Q: The target is an MbcA/ParS/Xre antitoxin family protein from Paenibacillus.

Target sequence: MSDIYDIYGEKYNKDSWQKFVDIHQELYDPIDPLLKTKMSQTTIPKDIQIVLLAKLGEYTFQWIERTIPALDHQTPLSYLQTEQGTNALRAAIMRMPN

Starting minibinder: MKMTEKEFIKAAIKNDILLNYIDEDNEPAFSFDDYEEAIKKAREYGQIPEDGVIVDVIKKGDKYIYKLYDADGNEYEFDTQEELYEFYKENYLQ

Co-folded model of the target and the binder:
Amino acid sequence: MSDIYDIYGEKYNKDSWQKFVDIHQELYDPIDPLLKTKMSQTTIPKDIQIVLLAKLGEYTFQWIERTIPALDHQTPLSYLQTEQGTNALRAAIMRMPN
Amino acid sequence: MKMTEKEFIKAAIKNDILLNYIDEDNEPAFSFDDYEEAIKKAREYGQIPEDGVIVDVIKKGDKYIYKLYDADGNEYEFDTQEELYEFYKENYLQ
């Protein structure tokens, strides 16, 4: 992967990520069940599903396939291919504005 | 001094700068009050420190505009990422 990938991996903090997930749980709970069902059909980890639907709603399904400048012009799906990349993506999601 | 986009993104990550890429055709520029709320939320979510900044990289046609928003409610605009980062170092890093 890229130097950016490595920096996100170094930035990743499990406890900070879990607090971030907990904050988004309230925004996630009332989300349209059809979106939750569609998300559950992906291989995206549940904690990431919670945050992405809370932040992006239906746009999540486009976002995961787009090349993102902050991800060194790679896709979120490419990060999800490994456990290390999944943690890097968690860190990157925490750097997204609201 | 010259910075690549990659160097700029790495610097933003290392400094806890919230870096947002915006396509102007799809998102108009934020008002001053909108940025104050964005900083407040970013602090509450633990995304930036108390005196942290938000940086918007706004694509306008074939050009980019770089904006920095700080905790004091100031907004600054730059033509390049190098100019923004030099300003950041001079005014926010001691």

All structures and changes in binding discussed here are computed predictions, not measurements.

What does K6E/N20Y do to the binder in the first round?

A: It underperforms in silico, so the starting design remains the template. Binder K6, on helix 1, forms a salt bridge with target D72. Glutamate puts a negative charge beside both D72 and target D3, where it is probably repelled. Binder position 20 rests against target P97 either way.

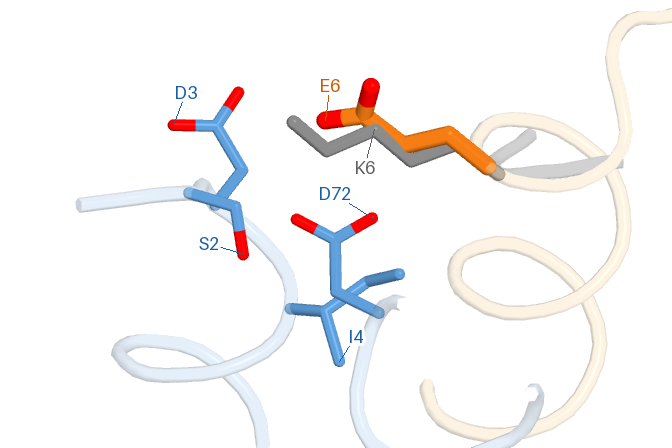
K6E near target D3, I4 and D72, with the old side chain gray, the new one orange and target residues blue. Dashes in these pictures mark polar contacts in a single prediction; only those that persist from model to model count as bonds in the text.

Q: How about Y45F/Q47A?

A: That pair comes out behind. Binder Q47, in a loop, hydrogen-bonds with target M94, R95, M96 and N98, and alanine gives up this network. On helix 2, phenylalanine keeps the tyrosine's contacts with target F20 and I23 but loses H24 and N98. Either loss could matter.

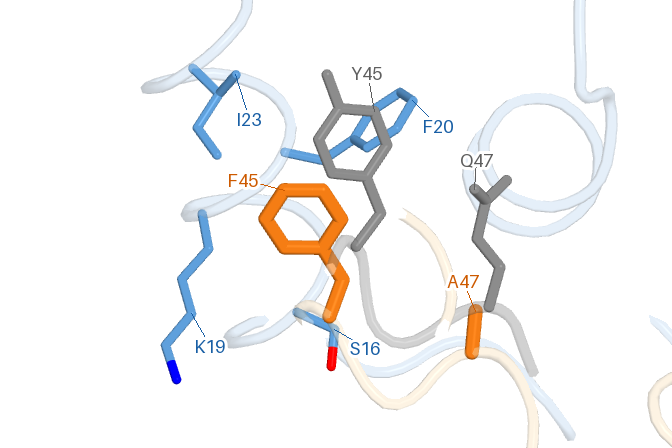
Y45F/Q47A by target S16, F20 and I23, with the old binder overlaid on the new pose.

Q: And D16Q/Q47Y?

A: It is expected to hurt badly. No reliable binding arrangement emerges, so the new contacts are unknown. Binder D16 normally pairs with target K11 and R95; losing its charge while putting a bulky ring at 47 plausibly disturbs both attachments around R95.

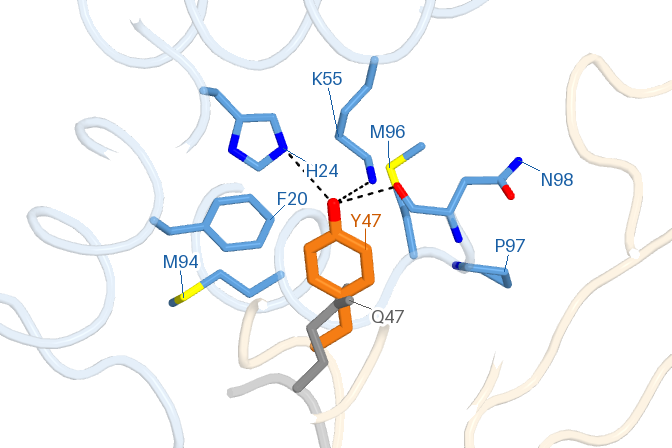
Q47Y among target F20, M94, M96 and N98.

Q: What happens with I13T/D16N?

A: The variant underperforms in silico. Neutral asparagine loses the salt bridges to target K11 and R95, while threonine still touches target I7 and Y8 but offers less hydrophobic surface. New hydrogen bonds from the binder's backbone to R95 apparently do not compensate.

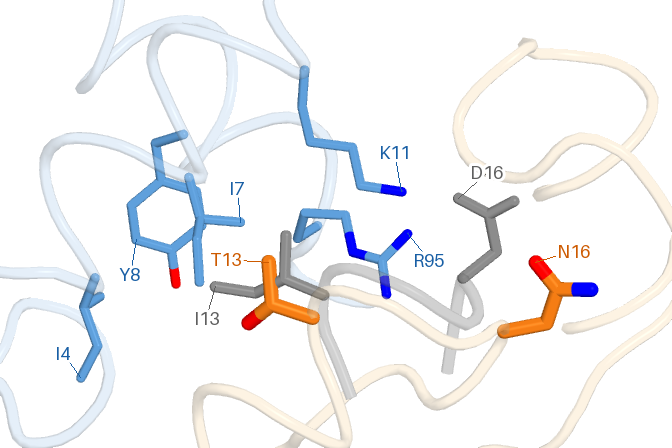
I13T/D16N beside target I7, Y8, K11 and R95.

Q: What about E5S/Q47M?

A: It comes out far behind, with its placement on the target uncertain. Serine may be too short for binder E5's hydrogen bond to target H73, and methionine lacks the amide that Q47 uses for bonding.

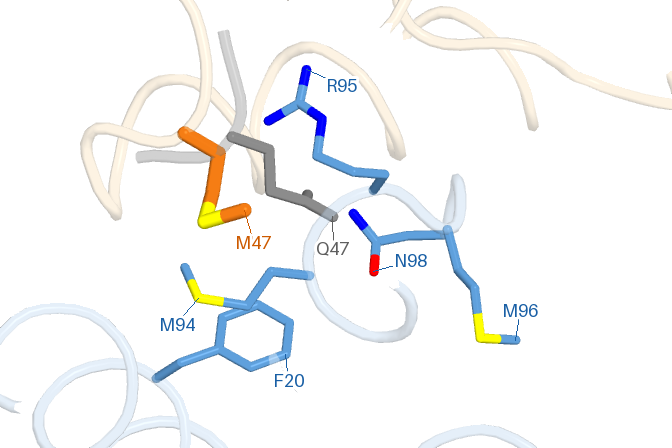
Q47M overlaid on the earlier pose, near target M94, R95, M96 and N98.

Q: How does K10F/I13Y fare?

A: It underperforms heavily in silico and has no dependable pose. In the template, binder K10 pairs with target D3, and I13 nestles against target I7, Y8 and K11. Aromatic rings may be too bulky for this face of helix 1.

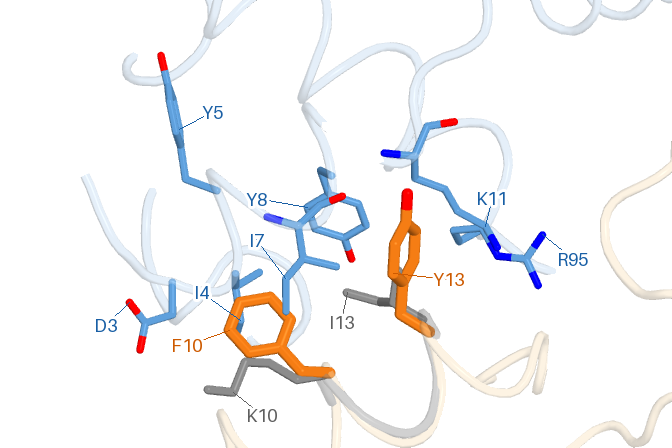
K10F/I13Y overlaid on the earlier pose, near target D3, I7, Y8 and K11.

Q: What does D16N/Q47L do?

A: The prediction puts it far behind, without a trustworthy complex. Leucine cannot make glutamine's side-chain hydrogen bonds. D16N is also in the milder I13T/D16N variant, which casts suspicion on Q47L without isolating it.

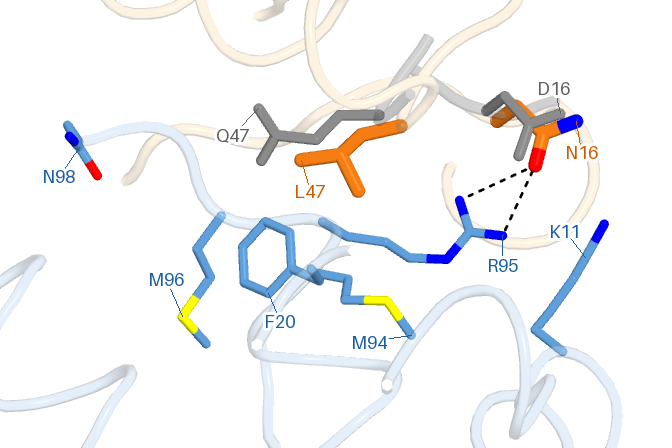
D16N/Q47L with target K11, F20, R95 and N98.

Q: And I13P/K14I?

A: These replacements are expected to hurt severely. Both original residues touch target I7, but the variant's contacts cannot be read with confidence. Proline lacks the backbone hydrogen that helical bonding uses, so it may distort helix 1.

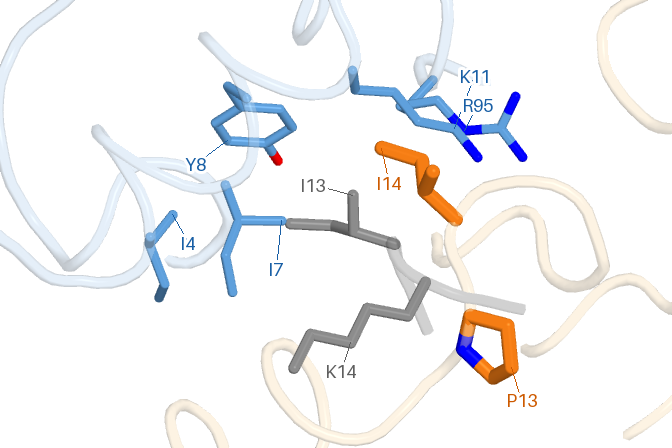
I13P/K14I overlaid on the earlier pose, by target I7, Y8 and K11.

Q: What comes of Y21I/F30K?

A: It outperforms the starting design in silico and becomes the template. Isoleucine on strand 1 lies against target P69, as tyrosine does, and binder loop position 30 has no lasting target contact before or after. The contacts do not explain the gain.

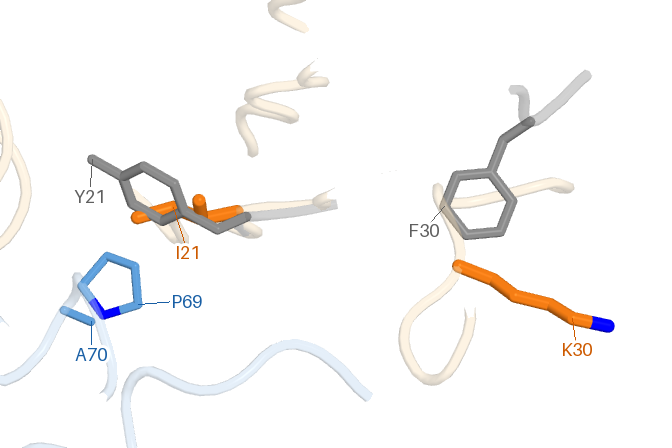
Y21I/F30K with target P69 and A70.

Q: How does K14Q/I17W compare with that template?

A: It comes out ahead, and both replacements carry forward. Glutamine preserves the contact with target I7. Binder I17 only grazes target R95, whereas W17 hydrogen-bonds to it through its backbone. Binder L19 also gains a backbone-to-backbone bond with R95, and binder K41 meets target N98, although binder F32 leaves target P97. Since the new bonds use the main chain, the benefit may come from a better-seated loop and strand.

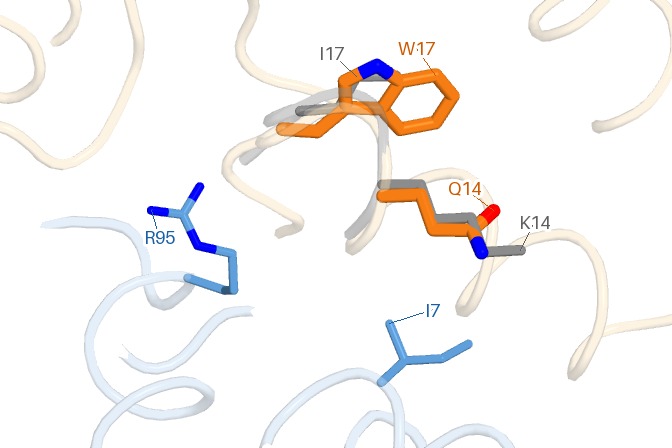
K14Q/I17W beside target I7 and R95.

Q: What about E5D/A42S?

A: It falls far behind in the prediction. Aspartate keeps the charge but is one carbon shorter, and the hydrogen bond to target H73 disappears, suggesting that reach matters. Binder position 42 only brushes target N98 either way, though serine could also weaken helix 2.

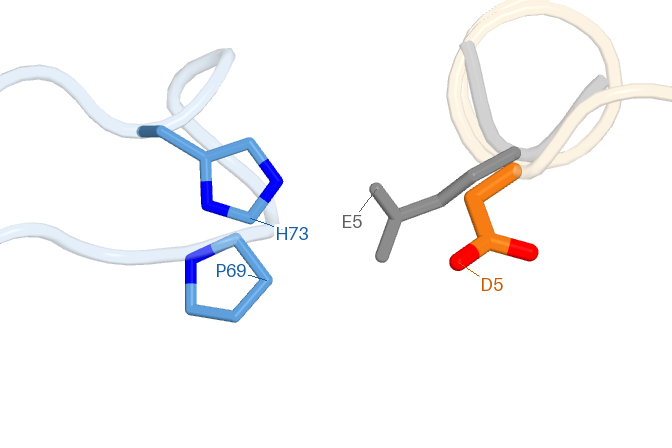
E5D with target P69 and H73.

Q: And K10E/K30F?

A: The result is about level in silico, so the template stays. Glutamate loses the salt bridge to target D3 but still touches I7, while the restored phenylalanine meets target P97. Either that bridge is dispensable or the added packing offsets its loss.

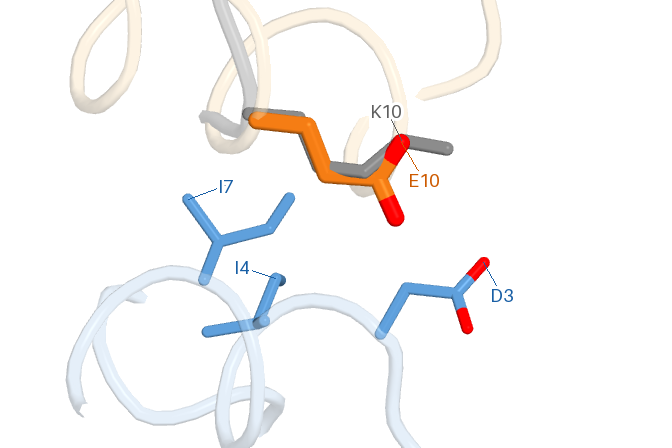
K10E near target D3, I4 and I7.

Q: How does the round with D16H/Q47R go?

A: The design underperforms by a wide margin in silico and sits differently on the target. Histidine lies against target Y59 instead of pairing with K11. Arginine bonds to the backbone of target P97 and N98 but approaches the like charge of target K55. Neither seems able to take over the original polar role.

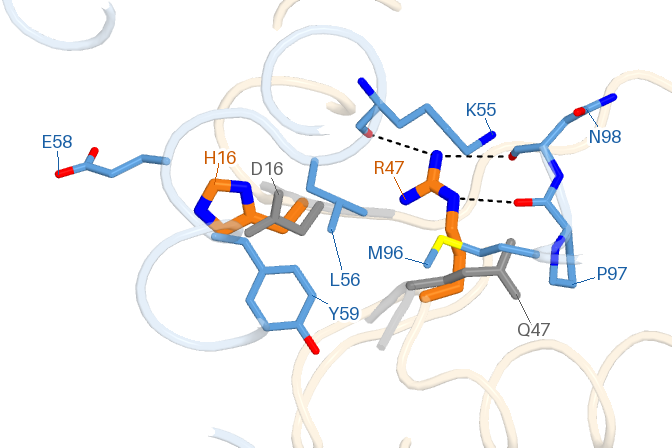
D16H/Q47R near target K55, Y59, P97 and N98, with the old binder overlaid on the new pose.

Q: What is the effect of R43I/D56S?

A: It is expected to help, and this becomes the template. Neither binder position, 43 on helix 2 or 56 on strand 2, holds a target contact before or after. An effect on the binder's own fold is possible, but the interface offers no explanation.

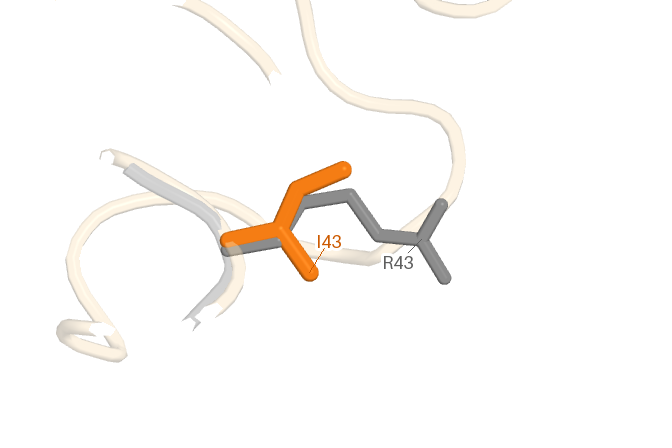
R43I, with no target residue close enough to draw.

Q: What about I13M/L18R?

A: That comes out far behind, and its docking is unresolved. Binder L18 leans on target R95, so arginine there could bring positive charges together. Flexible methionine may also fit target I7 and Y8 less well than branched isoleucine.

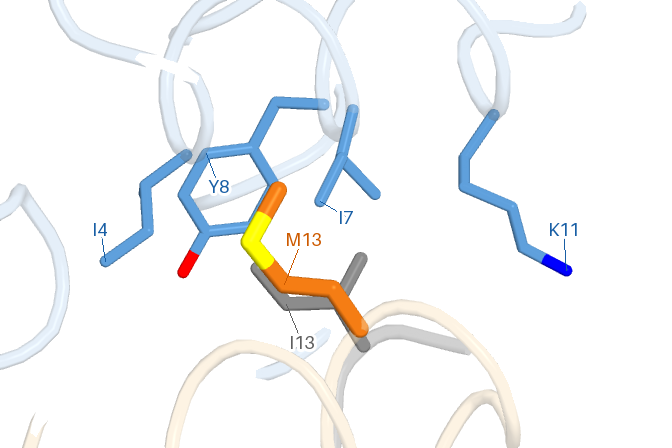
I13M overlaid on the earlier pose, beside target I7, Y8 and K11.

Q: And I9V/I13Y?

A: In silico it underperforms sharply, with no convincing pose. Valine trims a side chain that packs against target I4 and A70. Both variants carrying I13Y fare very poorly, consistent with crowding, though neither tests it alone.

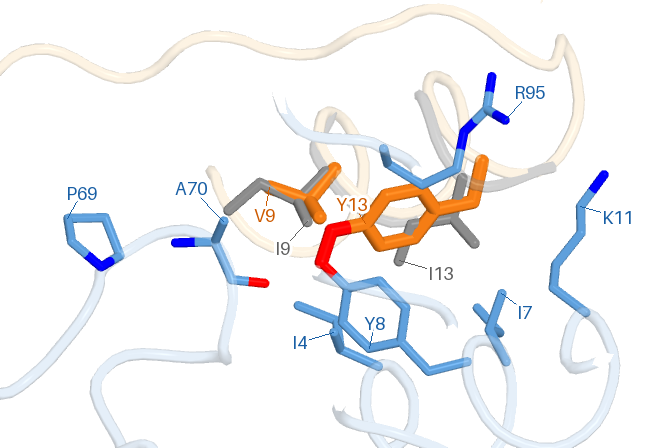
I9V/I13Y among target I4, I7, Y8 and A70.

Q: How does I13S/D16Q do?

A: It is expected to hurt greatly. The modelled complex is too uncertain to interpret, but small, polar serine would give up hydrophobic packing, and glutamine cannot form the salt bridge with target K11.

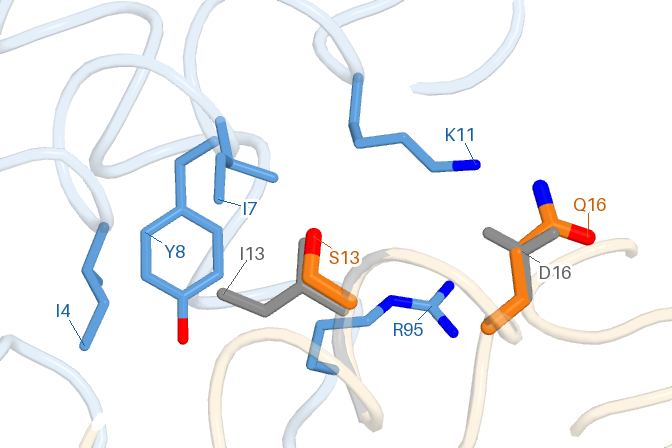
I13S/D16Q overlaid on the earlier pose, near target I7, Y8, K11 and R95.

Q: What happens with Y45W/Q81L?

A: It comes out behind in the prediction. Tryptophan touches target F20, I23, H24 and N98, just as tyrosine does, and position 81 on binder helix 3 makes no stable contact. However, binder D16, W17 and Q47 lose their backbone bonds to target R95, even as I13 gains one and D16 gains a salt bridge to it. The larger ring may shift how the binder sits.

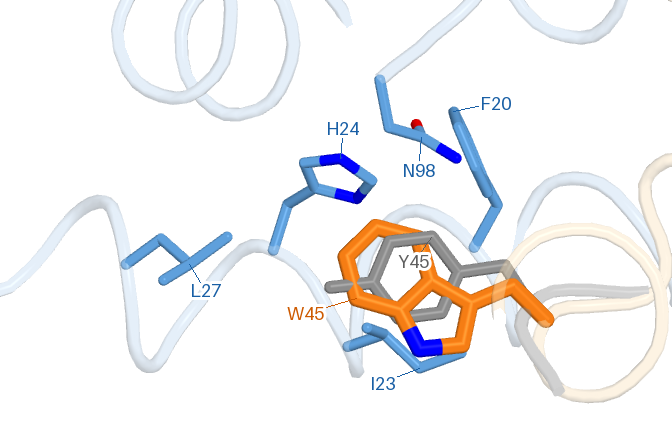
Y45W against target F20, I23, H24 and N98.

Q: Which design is best overall?

A: The one carrying K14Q/I17W/Y21I/F30K/R43I/D56S, which far outperforms the start in silico and has a confidently predicted interface.

Its sequence: MKMTEKEFIKAAIQNDWLLNIIDEDNEPAKSFDDYEEAIKKAIEYGQIPEDGVIVSVIKKGDKYIYKLYDADGNEYEFDTQEELYEFYKENYLQ

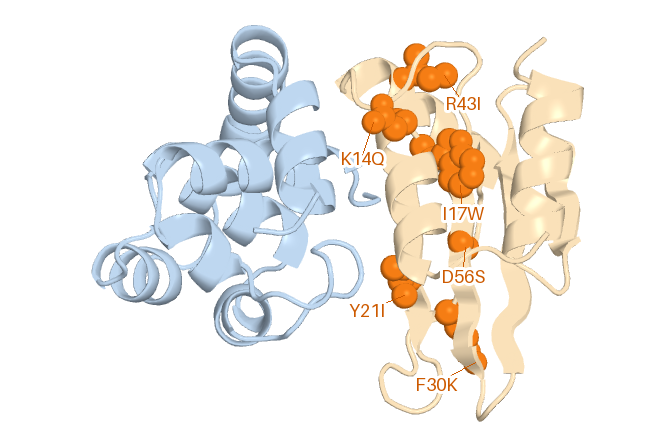
The whole final complex, with the target pale blue, the binder pale orange and side chains that differ from the start as orange spheres.

Q: What does this target want from a binder?

A: The predictions favor a polar network around target R95 and its neighbors. Binder D16, W17, L19 and Q47 hold R95 through their backbones, while the acid at 16 pairs with target K11 and the amide at 47 bonds to target M94, M96 and N98.

On helix 1, they favor isoleucines at 9 and 13 for the patch formed by target I4, I7, Y8 and A70, with glutamate at 5 reaching target H73 and lysine at 6 pairing with target D72. Positions 10 and 14 appear more tolerant. Elsewhere, leucine at 18 packs against target R95, and tyrosine at 45 covers target F20, I23 and H24.

They disfavor designs that replace binder I13, D16, Y45 or Q47, shorten E5, or put an acid at 6 or arginine at 18. Because replacements come in pairs, each of these preferences is an inference. Every predicted gain leaves those central residues intact and changes positions beside them or away from the interface.